Scientist: The target is a (2Fe-2S) ferredoxin domain-containing protein from Hyphomicrobiales: MTIMPNKSSLPIARPKRPPPVLICGKCLSKIDGGKKLKHALKAELKQAAAAHGSKRPKLVTTGCLGICPKRAVVTASAPTLGRGEYVLLEQRKELEEAVTALMNQS

Our starting binder is a nanobody: EVQLVESGGRLVRTGGSLRLSCAASGDISRIFAMGWFRQAPGKEREVVAEIDTEDGYTWHADFVKGRFTISRDNAKNTVYLQMNSLKPEDTAVYYCAALVKYSGIAVGYHWGQGTQVTVSS

Modelled complex:
Amino acid sequence: MTIMPNKSSLPIARPKRPPPVLICGKCLSKIDGGKKLKHALKAELKQAAAAHGSKRPKLVTTGCLGICPKRAVVTASAPTLGRGEYVLLEQRKELEEAVTALMNQS
Amino acid sequence: EVQLVESGGRLVRTGGSLRLSCAASGDISRIFAMGWFRQAPGKEREVVAEIDTEDGYTWHADFVKGRFTISRDNAKNTVYLQMNSLKPEDTAVYYCAALVKYSGIAVGYHWGQGTQVTVSS
């Protein structure tokens, strides 16, 4: 664990693992095949992280991020939230695009 | 840009009824879902009801089923929350939200400022 200089009165821990990727649990429970889609996203994150020589971001299931669309799962990451964006994952064929967006810093 | 304005929140007695309105404006063609959320003091914000703005499919949380109904008018710029059989537990700030397509698979949430509903004993 790396401790970075902090600017607040509270101590801050900065783990070396990349920030987590968030996935809405309610969205997952509303769609058929949500467990398989979550597993596939985890695998795609692992592949993308390996290509960059880094550890896979932890995939964290959250409560509501907002509205859960009818047939899609809302995901987010530190980069996407920094842009005010979320990534909509509807089908497995979108996984490469989704992971690119979730891991892309701009 | 999408803007949401809630109205209709007020003080009502237990057992009463109230209709909340949410008017959407701006780049509304990109809205594909809308919903109502609420937050009581000291509690996390929670989803009350959702509506798909393309096909009208609705979803309601179990704690409001049979009492609250989300709906949308034919103009598709306004959603409503009809609230019947109100209880003191329903006291909260009610927020309208929209899920908006940006580009590709990127989406965003847009929130109103909230409207206060208070249910007295």
């Amino acid at each position: 664990m790396t401790i970075m200089p902090n600017k607040s009165s509270l101590p801050i821990a900065r783990p070396k693992r990349p920030p987590p990727v968030l996935i809405c649990g309610k969205c997952l429970s509303k769609i058929d095949g949500g467990k398989k889609l979550k597993h596939a996203l985890k695998a795609e994150l692992k592949q993308a992280a390996a290509a960059h020589g880094s550890k896979r971001p932890k995939l964290v299931t959250t409560g509501c991020l907002g509205i859960c669309p009818k047939r899609a799962v809302v995901t987010a990451s530190a980069p996407t939230l920094g842009r005010g964006e979320y990534v909509l994952l509807e089908q497995r064929k979108e996984l490469e695009e989704a992971v690119t967006a979730l891991m892309n810093q701009s | 840009e999408v803007q949401l304005v809630e109205s209709g929140g007020r003080l009502v007695r237990t057992g009463g009824s109230l209709r909340l309105s949410c008017a959407a404006s701006g780049d509304i063609s990109r809205i594909f879902a809308m919903g109502w959320f609420r937050q009581a003091p000291g509690k996390e914000r929670e989803v009350v009801a959702e509506i798909d703005t393309e096909d009208g499919y609705t979803w309601h949380a179990d704690f409001v089923k049979g009492r609250f109904t989300i709906s949308r008018d034919n103009a598709k710029n306004t959603v409503y929350l009809q609230m019947n059989s109100l209880k003191p537990e329903d006291t909260a700030v009610y927020y309208c939200a929209a899920l908006v397509k940006y580009s590709g698979i990127a989406v965003g949430y847009h929130w109103g400022q909230g409207t206060q509903v208070t249910v007295s004993s």

Where does it sit?

Colleague: It covers the target's loop around I67 and P69 and the Y86–L88 strand, flanked by lysines K26, K30 and K70 and several glutamates. Every structure and binding outcome here is computed, not measured.

Scientist: Is M34T better, worse or a tie?

Colleague: Predicted worse. Either CDR1 residue only grazes target I67, so the effect is probably indirect. Binder A97 loses target I67 and binder Y109 loses target V74, although binder D52 gains a hydrogen bond.

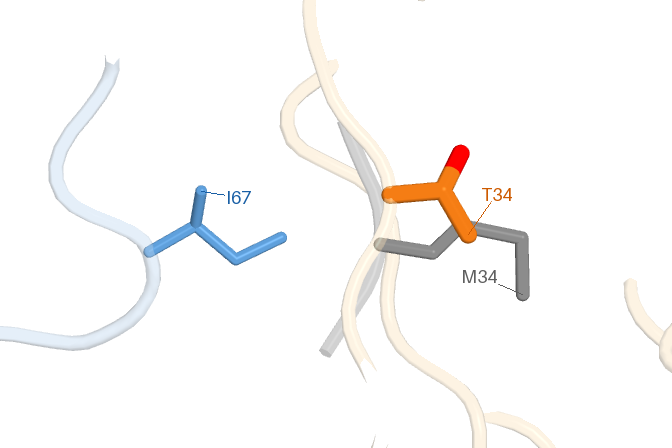
M34T beside target I67, with the old side chain gray, the new one orange and the target blue. Here and below, any dashes link polar atoms that lie close in one sampled model; some don't hold up in repeat predictions, and the text doesn't count them.

Scientist: Verdict on A33W/A106E?

Colleague: Strongly detrimental, as modelled. Binder A33 brushes target I67, and binder A106 brushes target E85 and Y86; the candidate has no reliable placement. Crowding by tryptophan or repulsion between glutamates could be responsible.

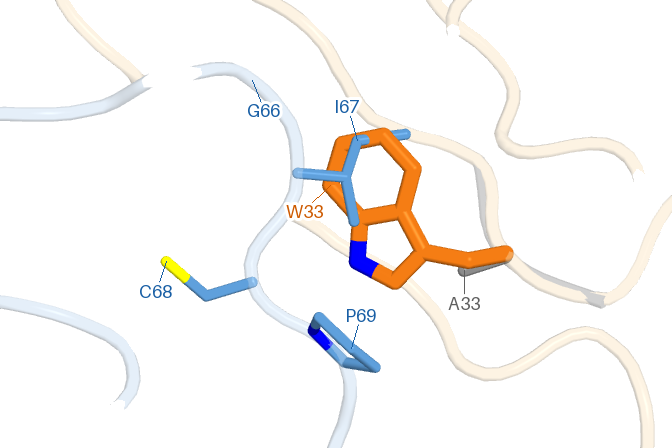
A33W overlaid on the incumbent's pose, near target I67 and P69.

Scientist: Would swapping the incumbent for G35V/A106Y improve our hit?

Colleague: No, a large predicted setback. Binder G35 lies just against target I67. Enlarging it and A106 leaves no convincing complex, perhaps because one or both replacements lack room.

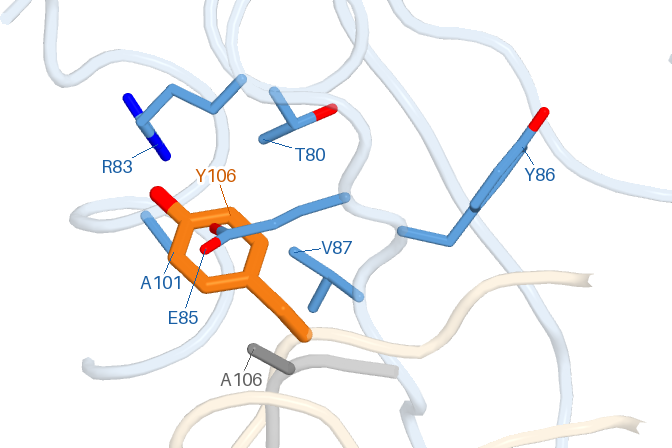
A106Y overlaid on the incumbent's pose, near target E85, Y86 and V87.

Scientist: How would you tag E50D/Y109W?

Colleague: Far worse in prediction, with no dependable pose. Binder E50 forms salt bridges with target K26 and K30, while binder Y109 lies against target L65–I67, V74 and Y86. Aspartate may fall short, or tryptophan may not fit.

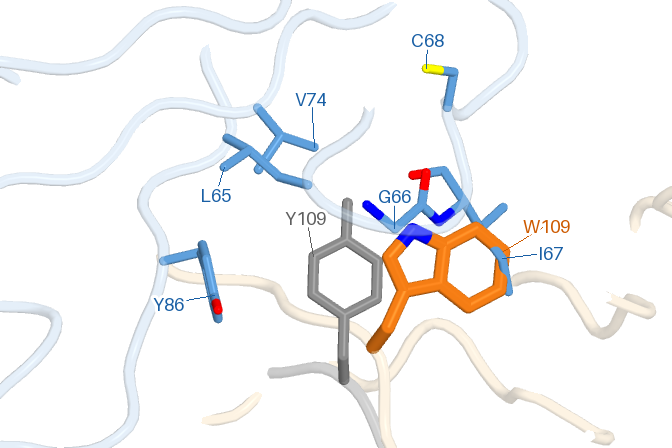
Y109W overlaid on the incumbent's pose, among target L65–C68, V74 and Y86.

Scientist: Verdict on F32R?

Colleague: Predicted beneficial, so it becomes the incumbent. This CDR1 position trades packing against target L88 for contact with target P69 and a salt bridge to E90, suggesting that positive charge suits this edge. Binder A33 and D52 also engage target P69 and K70, respectively.

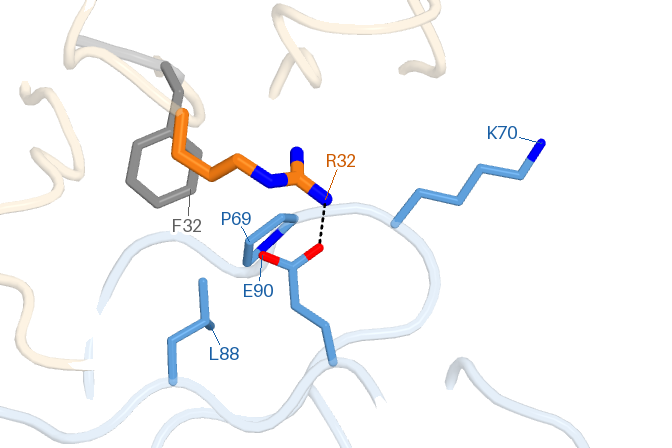
F32R with target P69, L88 and E90.

Scientist: Would adding D52L improve our hit?

Colleague: No, a major modelled setback, leaving the pose uncertain. In CDR2, D52 touches target K70 and hydrogen-bonds to its backbone. Leucine's side chain cannot make that bond, which probably matters.

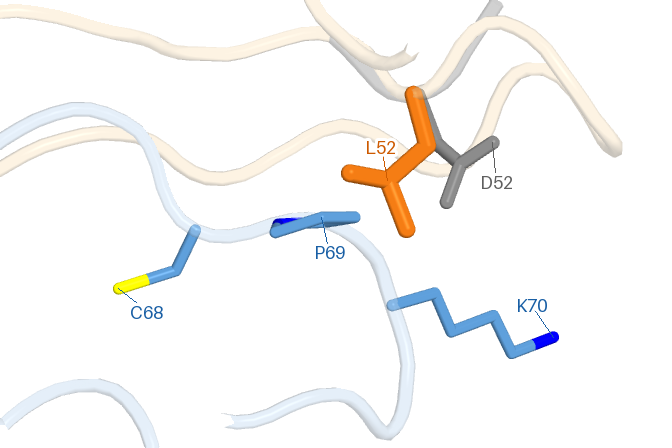
D52L overlaid on the incumbent's pose, beside target C68–K70.

Scientist: Better, worse or tie for I105V/Y109Q?

Colleague: Better by prediction, and both CDR3 mutations carry forward. Valine keeps isoleucine's contacts with target V87 and E97 and its backbone bond to L88, shedding E94 and A98. Glutamine keeps tyrosine's hydrogen bond to the target's I67 backbone and adds one to L65. Its amide may suit that loop, but neither mutation can take sole credit.

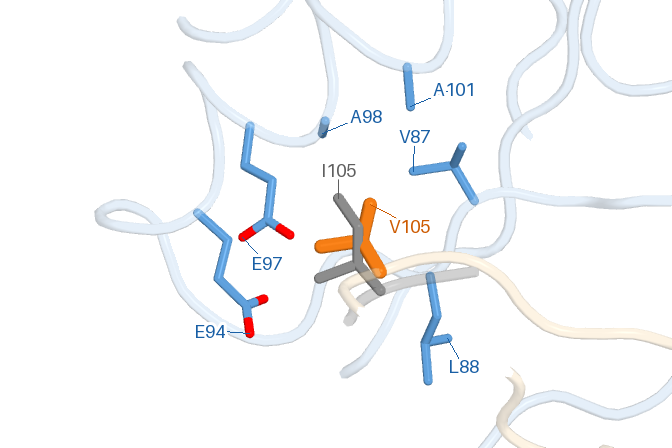
I105V with target V87, L88, E94 and E97.

Scientist: Verdict on G35M/V105N?

Colleague: Severely detrimental in the model, with no trustworthy placement. Methionine may crowd target I67, which glycine only skims, and polar asparagine may replace valine poorly against target V87.

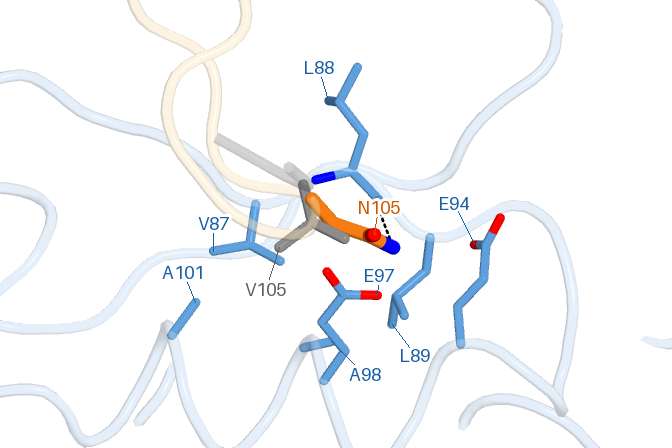
V105N near target V87, L88 and E97.

Scientist: Would switching to R32G/V105T help?

Colleague: No, a large computed setback, without a settled pose. Glycine removes the side chain that reaches target P69 and E90, while threonine puts a hydroxyl where valine meets target V87. Either could hurt.

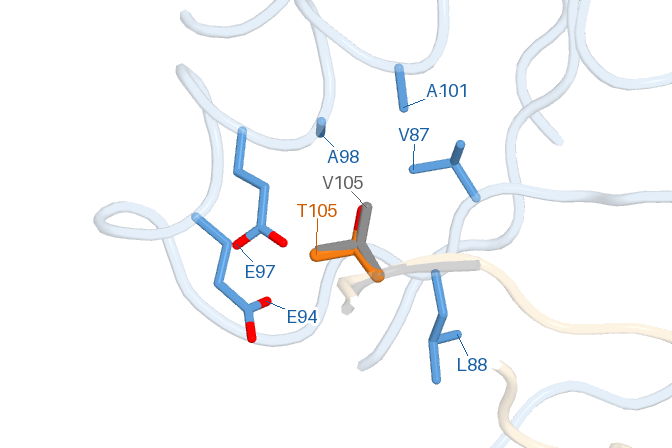
V105T overlaid on the incumbent's pose, near target V87 and E97.

Scientist: Your tag for A106L?

Colleague: Predicted better, and it joins the incumbent. Alanine hardly reaches target E85 and Y86, whereas leucine rests against E85, plausibly covering the nonpolar stretch of that side chain.

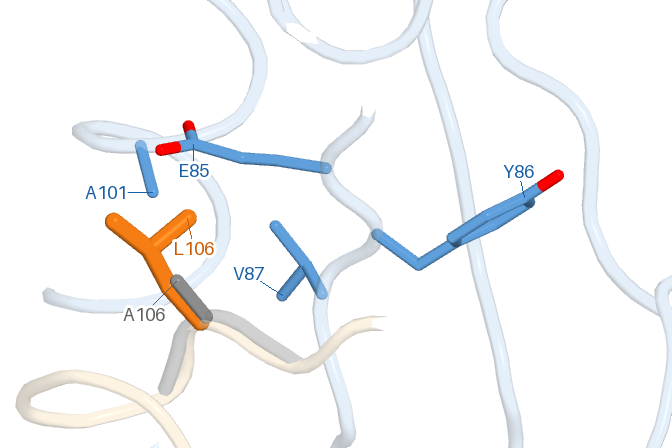
A106L beside target E85 and Y86.

Scientist: Verdict on D52L/A98S?

Colleague: Highly detrimental, as predicted. Binder residue 52 exchanges its hold on target K70 for contact with P69. Binder R32 and A33 lose that proline, and binder E50 loses its bridge to target K26. Binder residue 98 grazes target I67 either way. The earlier D52L candidate points to leucine, though serine may contribute.

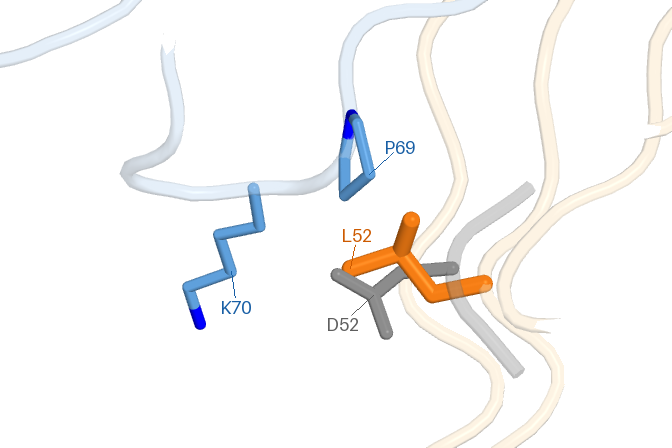
D52L with target P69 and K70.

Scientist: Would A33L improve on the incumbent?

Colleague: No, the predicted change is lateral, so alanine stays. Both residues touch target P69. New salt bridges to target K70 and R71 may offset packing lost by binder R32 and F37.

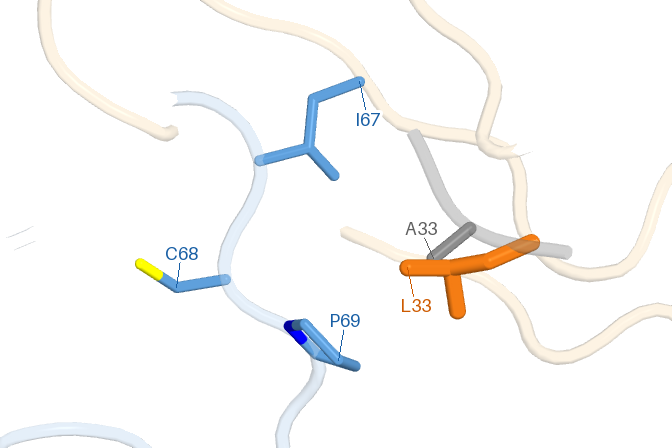
A33L beside target I67–P69.

Scientist: Better, worse or tie for A98P?

Colleague: Much worse, with no credible complex predicted. Binder A98 scarcely meets target I67, so contacts don't explain it. Proline may distort the base of CDR3.

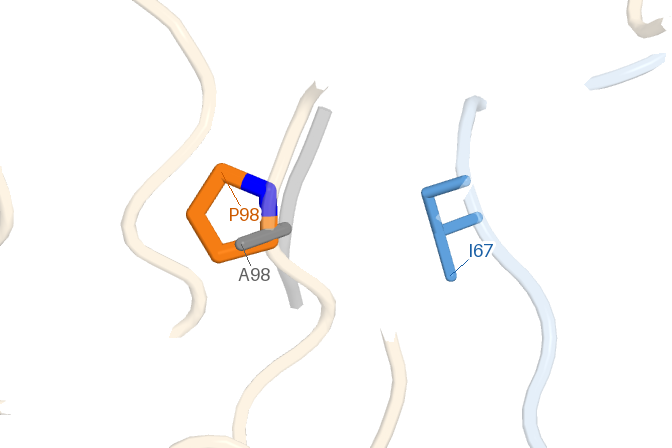
A98P overlaid on the incumbent's pose, near target I67.

Scientist: Verdict on Y57F/L99A?

Colleague: Computed as strongly detrimental. Binder residue 57 still lies against target K70, while binder residue 99 keeps target I67 and P69 but loses L88. Reduced hydrophobic packing is a plausible cause, though tyrosine's missing hydroxyl could also matter.

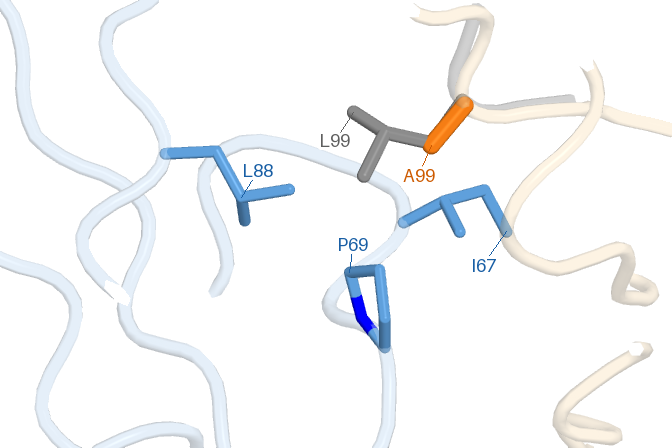
L99A with target I67, P69 and L88.

Scientist: Would moving to V105A improve our hit?

Colleague: No, a large setback is expected. The backbone bond to target L88 survives, but packing against target V87, E94 and E97 disappears, suggesting alanine is too small. A hydrogen bond to E97 also goes, as does binder K101's salt bridge to target E90.

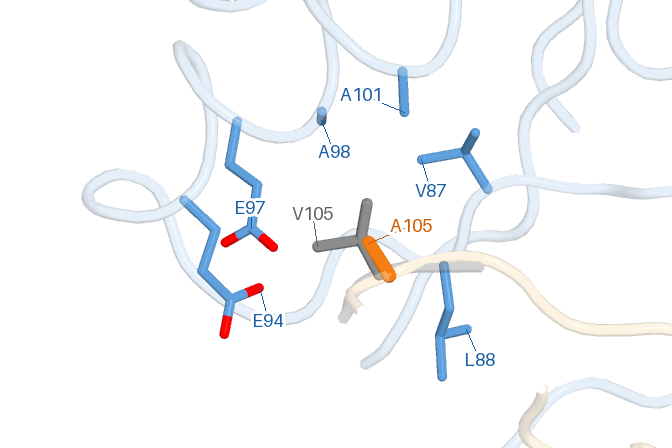
V105A with target V87, L88, E94 and E97.

Scientist: And your tag for V105L?

Colleague: A predicted tie, so valine stays. Leucine preserves valine's packing and reaches target A98. It loses the same hydrogen bond and salt bridge as alanine, which suggests that alanine's main problem is packing.

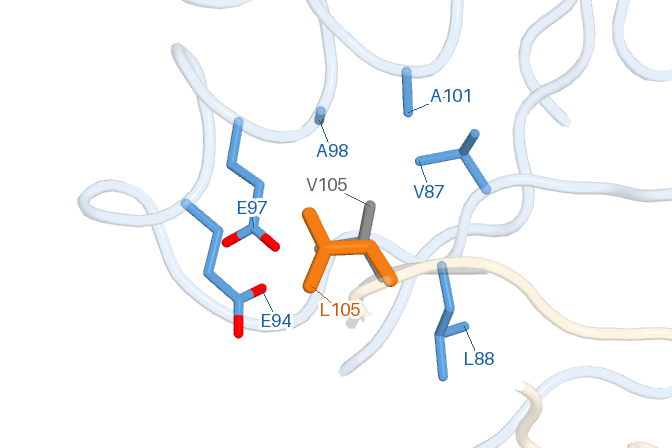
V105L with target V87, E94, E97 and A98.

Scientist: Which design is best overall?

Colleague: F32R/I105V/A106L/Y109Q, predicted to bind far better than the start: EVQLVESGGRLVRTGGSLRLSCAASGDISRIRAMGWFRQAPGKEREVVAEIDTEDGYTWHADFVKGRFTISRDNAKNTVYLQMNSLKPEDTAVYYCAALVKYSGVLVGQHWGQGTQVTVSS

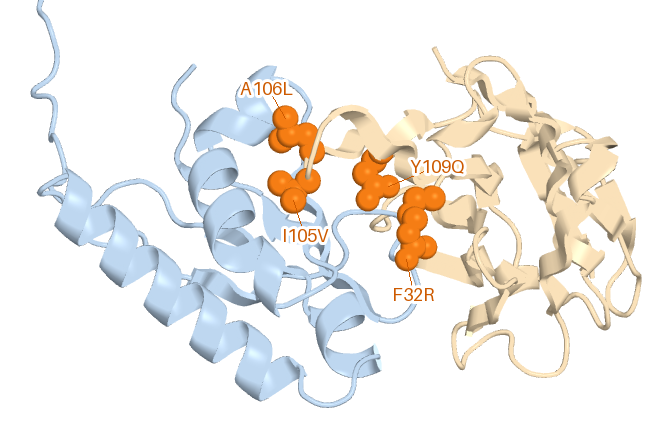
The final complex, with the target pale blue, the binder pale orange and the mutated side chains as orange spheres.

Scientist: What does this target want from a binder?

Colleague: The predictions favor a hydrophobic center with polar anchors. Binder F37, A97 and L99 cover target I67, while the backbones of binder residues 105 and 107 pair with the target's Y86–L88 strand. In CDR3, they favor valine or leucine at 105, leucine at 106 and, at least alongside V105, glutamine at 109 to bond with the target's loop backbone.

Around the rim, binder R32 complements target E90, binder E50 meets target K26 and K30, and binder D52 and D55 hold target K70.

They argue against the binder mutations M34T, D52L, A98P and V105A. Enlarging G35, shortening E50 or L99, and making 105 polar also look risky, though that evidence comes only from paired mutations.